# Fitting a minibinder to a hydrophobic surface with a charged rim

The site on this hydrogenase accessory protein, from an unclassified Sinorhizobium, poses a mixed chemical problem. Its largely helical surface sets valines, leucines, an isoleucine and a tryptophan among acidic side chains and arginines. A binder has to cover the nonpolar carbon while leaving each nearby charge a partner or access to water.

The target sequence: MPSAVVRALSERVRLPVVDETNIDVFLASTTGEPVNAVLFFTGDPSQRPEVDDVAVILPELLRLFRGRLRGAVVRRTAEDKLKTRFNVVVMPSLVVTWRDQLVGVLGNVRDWSEYIEKIGACLAPDAPVVVPSGGPQVVMPVPAGEIVR

The starting design, a 93-residue minibinder: QKKDLKKLMKKLLKLFKKLLKDYGHYHPGSRRYSLLKFLYDRFAKRKEEEDEDDDDEDEDDEEEYIYEALKALIKRLKKIMKAIEKKSKKKKQ

The two are predicted to dock like this:
């Protein structure tokens, strides 16, 4: 059972809850939506009550990065199925993506300046994406068509 | 009922501030202190702004979220501070 503050993320802050059935739809960017997302892997609150610290910070991060970052909470029952895809080793974790590609993982509770610094780096136009295992890594400047005018 | 929540929020913010000050005395450079201090400042600032305008329905959901957040943080800080106080009493010997 998620904690009260984690439940409030979906109930009051209105963050989507994602699992293996809908995550690719969520990660796909539509016109007008940011291409970067953050996924909150919560873990077991009875073992890691510090999950609530991350739950409290997440809406503030989304406010800071408004227009550049979308957020979702990963359903507890889907966490084990999705953790390997996103290189999640410890929970709680915030996972940053570019569309369906992994860009970075922030495990454990961190201070505010570390969240800003690391997430901001993940949102940089030249941030590398992590190629799924086995494939050659292609570093392409995706915003090559979005030139400095 | 909205008036009752506003009163409770003020009490929770005061309690959170007190616990945070005590925690910061023992752990002034910690990641947790830095995070919690930032959260307190943000919640206190928003509470001040809400007193000026409270006809926004998004504000009600926000207030309920902050209420749940403060309760969770206070509960954790009380537990942490209790453990610190036990350790302090032992060292006093």
């Amino acid at each position: 059972m998620p904690s009260a503050v984690v439940r409030a993320l979906s109930e009051r802050v209105r963050l989507p809850v994602v699992d293996e059935t809908n995550i690719d739809v969520f990660l796909a960017s539509t016109t007008g939506e940011p291409v970067n997302a953050v996924l909150f892997f919560t873990g077991d609150p009875s073992q890691r009550p510090e999950v609530d610290d991350v739950a409290v910070i997440l809406p503030e991060l989304l406010r800071l990065f408004r227009g550049r970052l979308r957020g979702a909470v990963v359903r507890r029952t889907a966490e084990d199925k999705l953790k390997t895809r996103f290189n999640v080793v410890v929970m709680p974790s915030l996972v940053v993506t570019w569309r369906d590609q992994l860009v970075g993982v922030l495990g454990n509770v961190r201070d505010w300046s570390e969240y800003i610094e690391k997430i901001g780096a993940c949102l940089a136009p030249d941030a590398p994406v992590v190629v799924p295992s086995g494939g050659p890594q292609v570093v392409m400047p995706v915003p090559a068509g979005e030139i400095v005018r | 009922q909205k008036k009752d929540l506003k009163k409770l929020m003020k009490k929770l913010l005061k309690l959170f501030k007190k616990l945070l000050k005590d925690y910061g005395h023992y752990h002034p450079g910690s990641r947790r202190y830095s995070l919690l201090k930032f959260l307190y400042d943000r919640f206190a600032k928003r509470k001040e702004e809400e007193d000026e305008d409270d006809d926004d329905e998004d504000e009600d959901d926000e207030e309920e979220y902050i209420y749940e957040a403060l309760k969770a943080l206070i509960k954790r800080l009380k537990k942490i501070m209790k453990a610190i106080e036990k350790k302090s009493k032992k060292k006093k010997q």

All structures and outcomes here come from computation, and none is a laboratory measurement. Binder helix 2 runs past the target's Asp53, Ile57, Glu60, Asp111 and Trp112, while helix 3 lies over Val5, Ala8, Arg12 and Val56. Each step makes a pair of mutations in the best design so far and is compared with it. Mutated residues always belong to the binder, and the residues they touch to the target.

## The nonpolar surfaces under helices 2 and 3

Step 1 is Y65W/K79Q. Tyr65 packs against Val5, Ala8, Leu9, Val13 and Pro59 and hydrogen-bonds to the backbone of Ala55 and Val56, while Lys79 has no steady contact. The variant ranks higher and becomes the best design so far. Trp65 gives up the hydrogen bonds but keeps the packing and extends it to Val56. Since Gln79 stays clear of the target, the larger ring is the likelier cause.

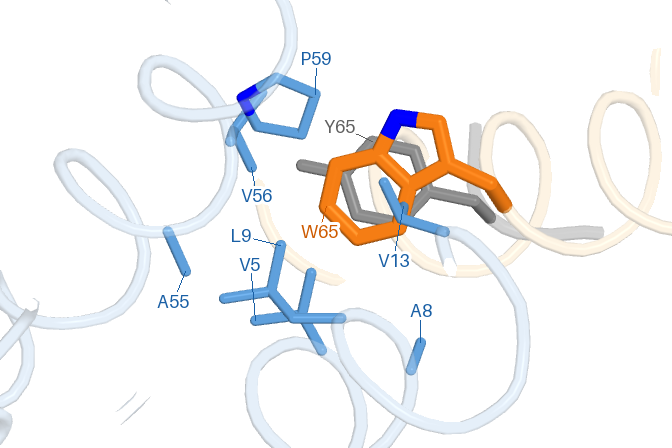
Y65W beside the target's Val5, Ala8, Leu9, Val13, Ala55, Val56 and Pro59, with the old side chain gray, the new one orange and target residues blue. Dashes in these pictures mark polar contacts in a single prediction; some don't hold up in repeat predictions, and the text doesn't count them.

Step 2 tries F43N/W65F. Phe43 rests on Val56, and Trp65 occupies the nonpolar patch just described. This design ranks lower. Asn43 makes no steady contact, while Phe65 reaches the same residues as tryptophan. A smaller ring may cover them less fully, though the change at position 43 could equally be responsible.

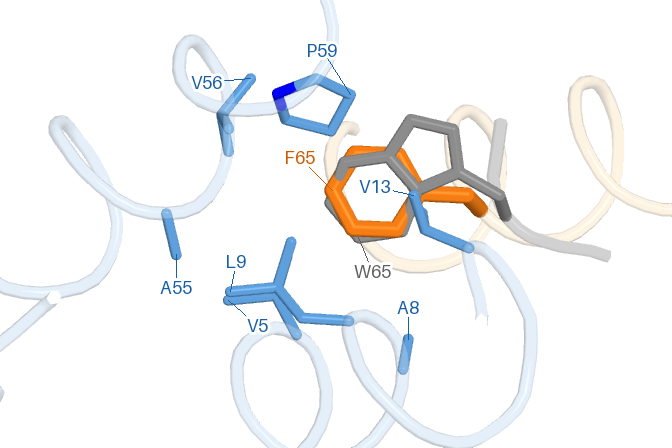
W65F among the target's Val5, Ala8, Leu9, Val13, Val56 and Pro59.

In step 3, R31H/L39V replaces an arginine that packs and forms a salt bridge with Asp111, and a leucine that lies on Val56 and Ile57. It ranks higher, and both mutations are carried forward. His31 still packs against Asp111, Val39 keeps leucine's partners, and the binder's Ser34 gains a hydrogen bond to Asp111. Shorter side chains may let helix 2 settle better, but their contributions cannot be separated.

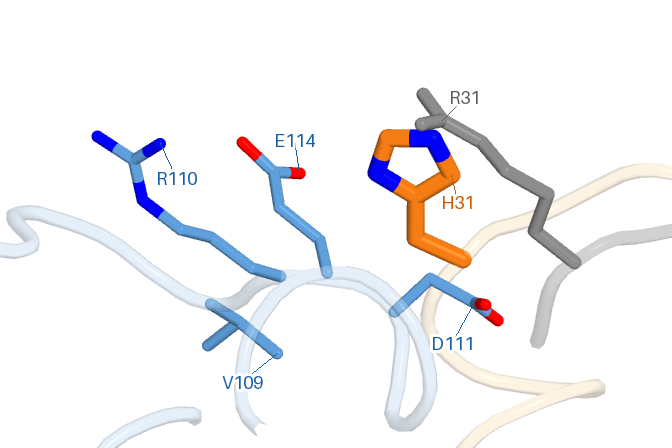
R31H near the target's Val109, Arg110, Asp111 and Glu114.

## The charged rim

Step 4, R46A/E62Y, changes two charged residues. Arg46 pairs with Glu60 and lies against the like-charged Arg63, which in turn pairs with the binder's Glu62. The result ranks far lower. Ala46 has no steady contact, and Tyr62 hydrogen-bonds to Glu60. That neutral bond apparently cannot replace a network that serves both target charges.

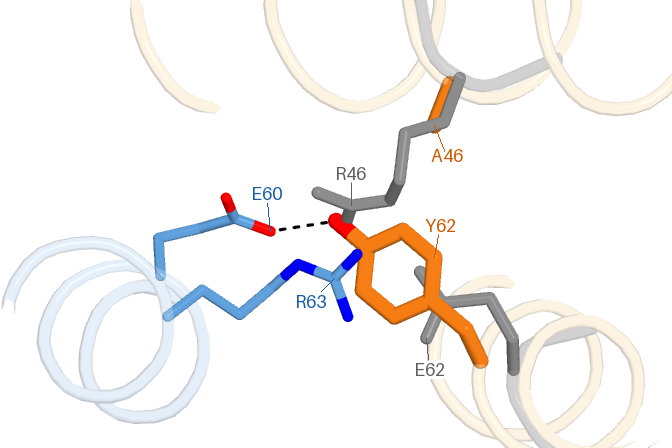
R46A/E62Y with the target's Glu60 and Arg63.

Step 5 makes Y23M/R32V. Tyr23, in helix 1, has no steady contact, and Arg32 forms a salt bridge with Asp53. The ranking is about the same, so the best design so far stands. Met23 stays off the target, and Val32 only grazes Asp53 and Val109. This salt bridge seems dispensable, perhaps because water competes well for exposed charges.

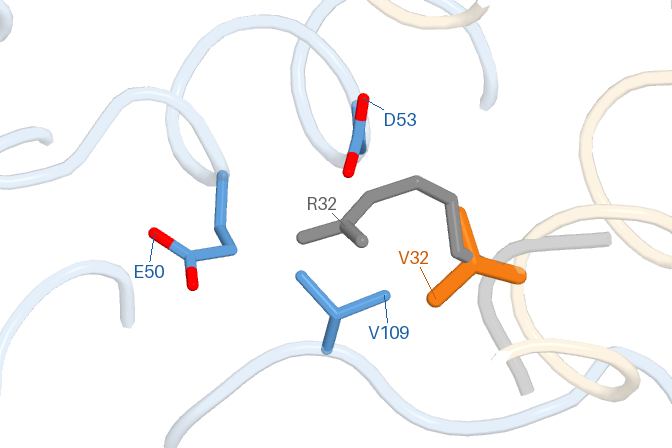
R32V near the target's Glu50, Asp53 and Val109.

Step 6 is L36H/R42I. Leu36 just brushes Asp53, whereas Arg42 packs against Glu60 and pairs with its charge. The design ranks far lower. The prediction finds no reliable placement for the binder, so there are no new contacts to read. Isoleucine, branched close to the backbone and unable to pair with an acid, may fit badly here, but that is conjecture.

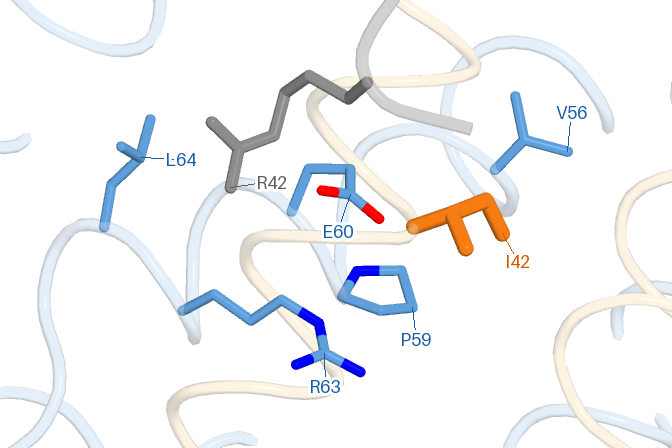
R42I, with the variant laid onto the earlier design's pose, beside the target's Val56, Pro59, Glu60, Arg63 and Leu64.

With R32N/E62W, step 7 alters the residues that form salt bridges to Asp53 and Arg63, respectively. It ranks lower. Asn32 has no steady partner, and Trp62 makes only a glancing contact with Glu60. Because step 5 tolerates the loss of Arg32, suspicion falls mainly on position 62.

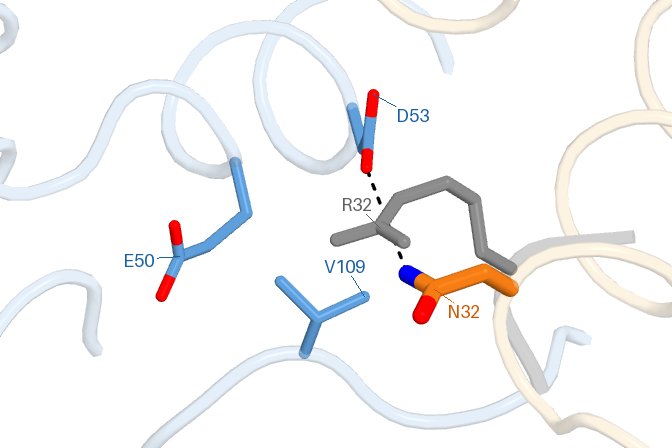
R32N near the target's Glu50, Asp53 and Val109.

Step 8 combines L36H/F43Y. In the best design so far, Leu36 grazes Asp53 and Phe43 grazes Glu60. The combination ranks lower. His36 hydrogen-bonds to Asp53, but Tyr43 has no steady contact, and the binder's Arg46 loses its salt bridge to Glu60, which may outweigh the gain. Since His36 allows a defined pose here, R42I looks the likelier source of trouble in step 6.

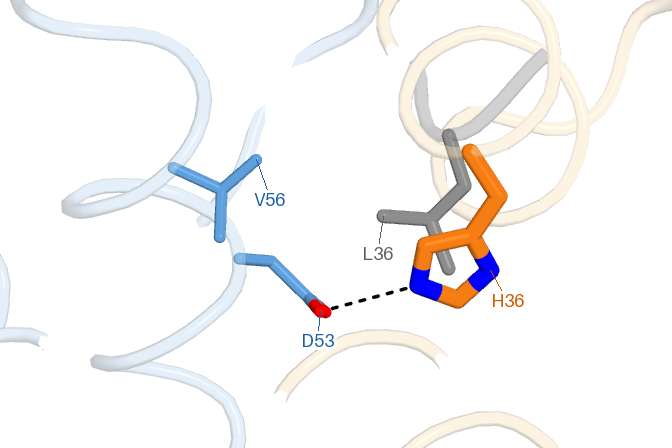
L36H with the target's Asp53 and Val56.

## Helix 3 and the Trp112 flank

Step 9 introduces W65M/E68K. Trp65 spans the patch from Val5 to Pro59, and Glu68 lies against Ala8. This variant ranks far lower. Met65 holds only Ala8, Leu9 and Val13, while Lys68 skims Ala4, Val5, Ala8 and Arg12. A thin, flexible chain probably cannot cover what the indole ring does, and a positive charge near Arg12 may add to the cost.

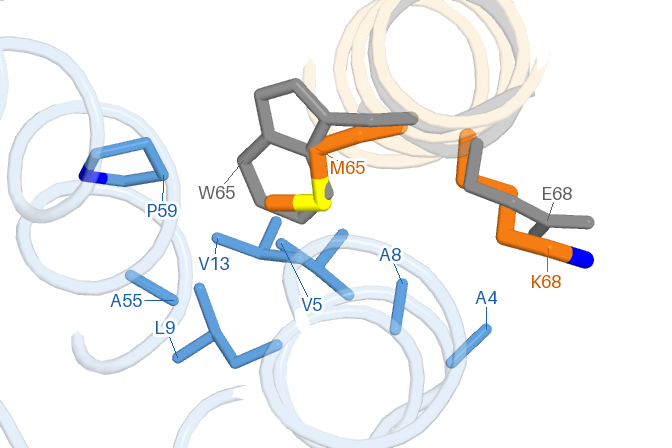
W65M/E68K among the target's Ala4, Val5, Ala8, Leu9, Val13, Ala55 and Pro59.

Step 10 is A69K/R76K. Ala69 sits on Val56, and Arg76 packs against Pro49 and Glu50 and pairs with Asp53. The design ranks far lower, and no trustworthy pose emerges. A long, charged lysine plausibly has no room where alanine meets valine, although the loss of arginine's broad, flat end may also matter.

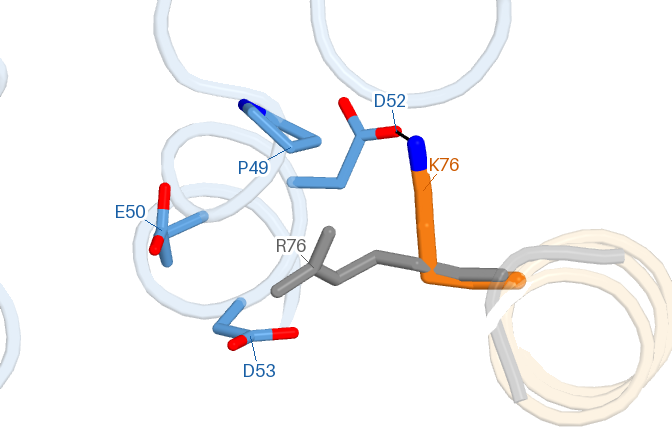
R76K near the target's Pro49, Glu50, Asp52 and Asp53.

Step 11 makes F38L/E64F. Phe38 lies across Ile57 and Trp112, and Glu64 packs against Arg12. The pair ranks lower. Leu38 keeps Trp112 but no longer reaches Ile57, Phe64 still meets Arg12, and the binder's Ser34 loses its hydrogen bond to Asp111. Thinner packing at position 38 is a reasonable explanation.

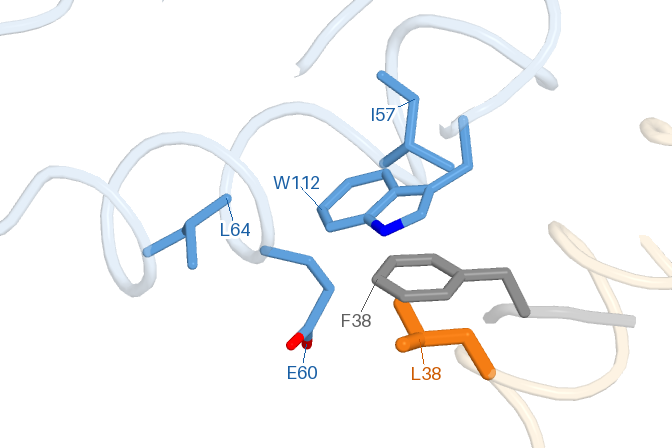
F38L beside the target's Ile57, Glu60, Leu64 and Trp112.

In step 12, S34G/W65Y changes the serine that hydrogen-bonds to Asp111 and Trp112, together with the tryptophan on the nonpolar patch. It ranks lower. Gly34 scarcely reaches either partner. Tyr65 hydrogen-bonds to the Ala55 backbone but loses Val56, and the binder's Glu68 and Ala72 lose their packing. This agrees with step 1 in favoring tryptophan, though glycine may also loosen helix 2.

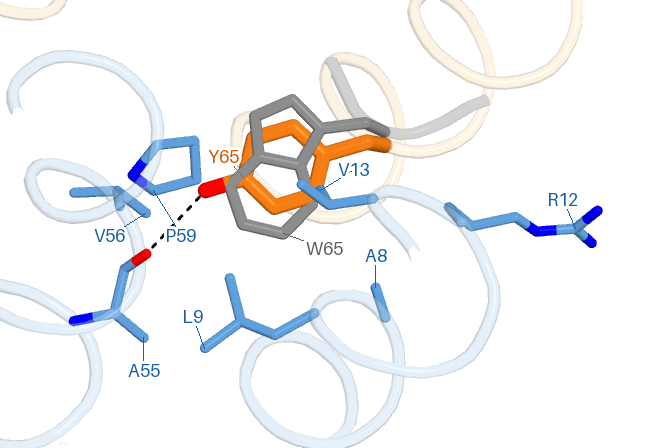
W65Y among the target's Ala8, Leu9, Arg12, Val13, Ala55, Val56 and Pro59.

Step 13 tries E62P/E68Y, replacing the glutamates that pair with Arg63 and rest on Ala8. The outcome ranks far lower. Tyr68 packs against Arg12 and hydrogen-bonds to it, but Pro62 hardly touches Arg63, and the binder's Asp61 loses a salt bridge to Arg14. The lost charge pairs are a likely cost, and proline may also distort helix 3.

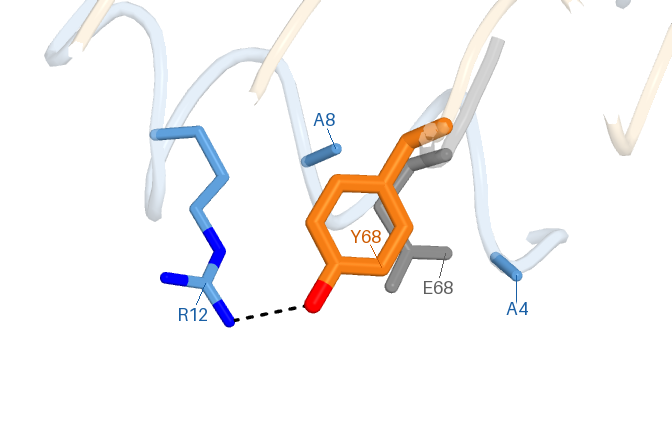
E68Y with the target's Ala4, Ala8 and Arg12.

## The face of helix 2 and its neighbors

Step 14 is L36Y/E64F. Leu36 is only just in reach of Asp53, and Glu64 lies against Arg12. The variant ranks higher and becomes the best design so far. Tyr36 both packs against Asp53 and hydrogen-bonds to it, a fuller contact than histidine makes in step 8. Phe64 keeps the contact with Arg12. Tyrosine offers the clearer explanation, but Phe64 may contribute, with any benefit masked by F38L in step 11.

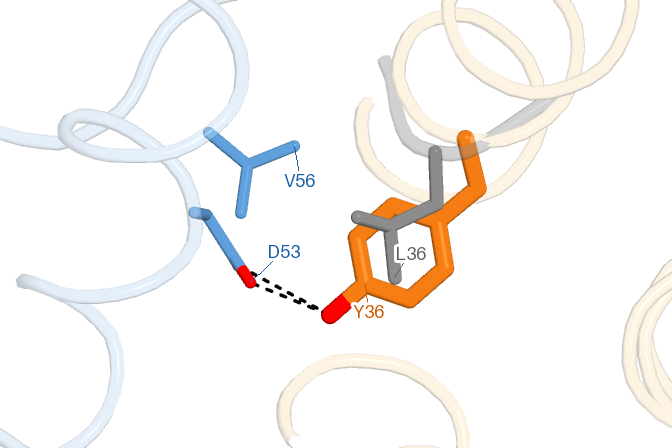
L36Y with the target's Asp53 and Val56.

Step 15 makes H31N/D41K. His31 packs against Asp111, and Asp41 has no steady contact. This design ranks lower. Asn31 still meets Asp111, and Lys41 stays off the target, so the direct contacts explain little. Nearby, the binder's Arg42 leaves the target's Leu64 and approaches the like-charged Arg63, which may be unfavorable.

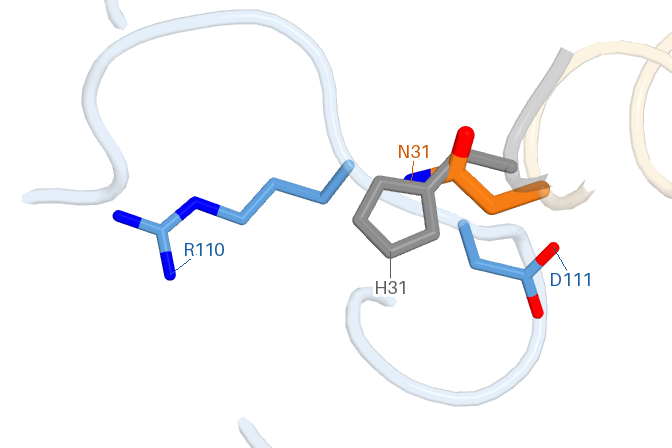
H31N beside the target's Arg110 and Asp111.

In step 16, V39F/R42M replaces the valine on Val56 and the arginine that packs against the target's Glu60 and Leu64 and pairs with the acid. The ranking is essentially unchanged, and neither mutation is kept. Phe39 spreads over Asp53, Val56 and Ile57, while Met42 packs against Glu60 without a salt bridge. Added packing may offset the loss. Position 42 therefore need not be charged, and step 6 may reflect isoleucine's shape.

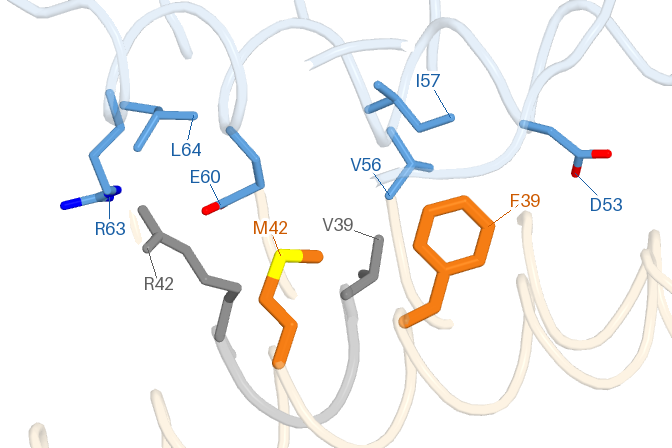
V39F/R42M among the target's Asp53, Val56, Ile57, Glu60, Arg63 and Leu64.

Step 17 is S34Y/D58Y. Ser34 hydrogen-bonds to Asp111 and Trp112, while Asp58 has no steady partner. It ranks about level with the best design so far, which stays in place. Neither tyrosine makes a steady contact. The serine's hydrogen bonds thus appear expendable, which suggests that step 12 suffers from Tyr65 or from glycine's flexibility.

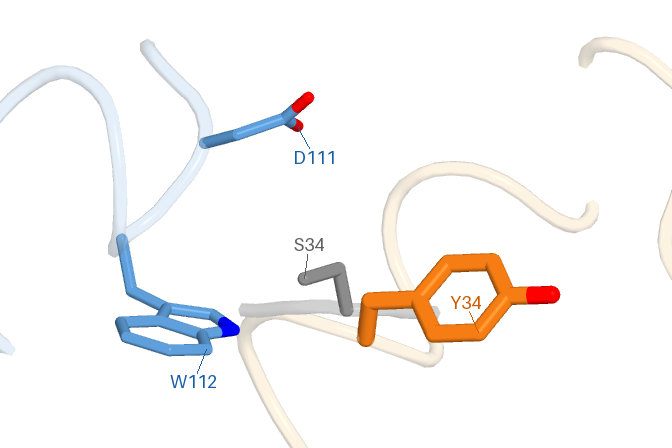
S34Y near the target's Asp111 and Trp112.

Step 18 tries F38M/L73S. Phe38 covers Ile57 and Trp112, and Leu73 rests on Val56. The result ranks far lower. Met38 keeps both partners and adds Glu60, but Ser73 hardly reaches Val56, and the binder's Tyr36 stops packing against Asp53. A small polar residue probably leaves Val56 poorly covered, though losing the ring at position 38 may share the blame.

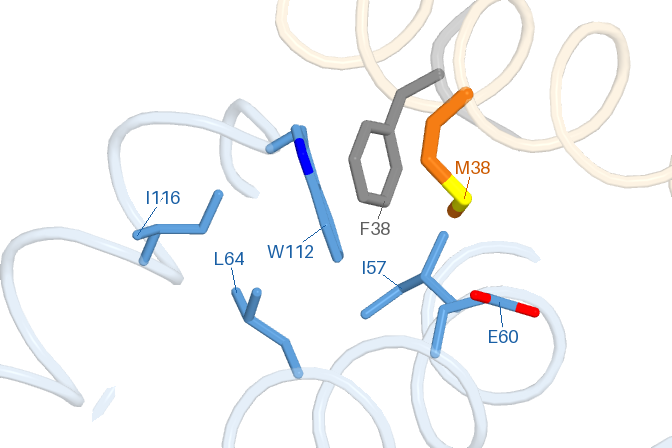
F38M beside the target's Ile57, Glu60, Leu64, Trp112 and Ile116.

## What the target wants from a binder

The best design overall comes from step 14 and carries R31H/L36Y/L39V/E64F/Y65W/K79Q. It ranks far higher than the start, and its interface is predicted with confidence.

Its sequence: QKKDLKKLMKKLLKLFKKLLKDYGHYHPGSHRYSLYKFVYDRFAKRKEEEDEDDDDEDEDDEEFWIYEALKALIKRLKQIMKAIEKKSKKKKQ

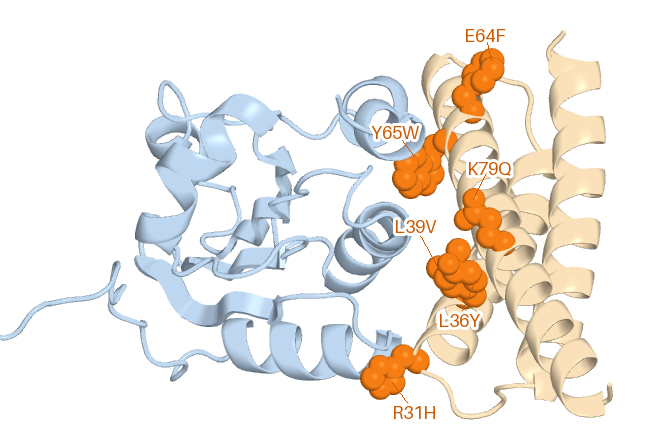
The whole final complex, with the target pale blue, the binder pale orange and side chains that differ from the start shown as orange spheres.

Because mutations come in pairs, preferences at single positions are inferences. The predictions most consistently favor a broad aromatic at binder position 65, with tryptophan covering the target's Val5, Ala8, Leu9, Val13, Ala55, Val56 and Pro59. They also favor nonpolar cover for Val56 from the binder's Val39, Ala69 and Leu73, with position 69 kept small, and Phe38 across the target's Ile57 and Trp112.

At the rim, the predictions favor keeping the binder's Arg46 and Glu62 opposite Glu60 and Arg63, and a long side chain at position 42, either arginine or, alongside Phe39, methionine. The best design also sets Tyr36 against the target's Asp53, His31 against Asp111, Arg76 against Pro49, and Asp61 and Phe64 against Arg12. The polar contacts of the binder's Arg32 and Ser34 look negotiable.

The changes to avoid, on these predictions, are shrinking the side chain at position 65, placing lysine or serine over Val56, putting isoleucine at position 42, and giving up the acid that faces Arg63.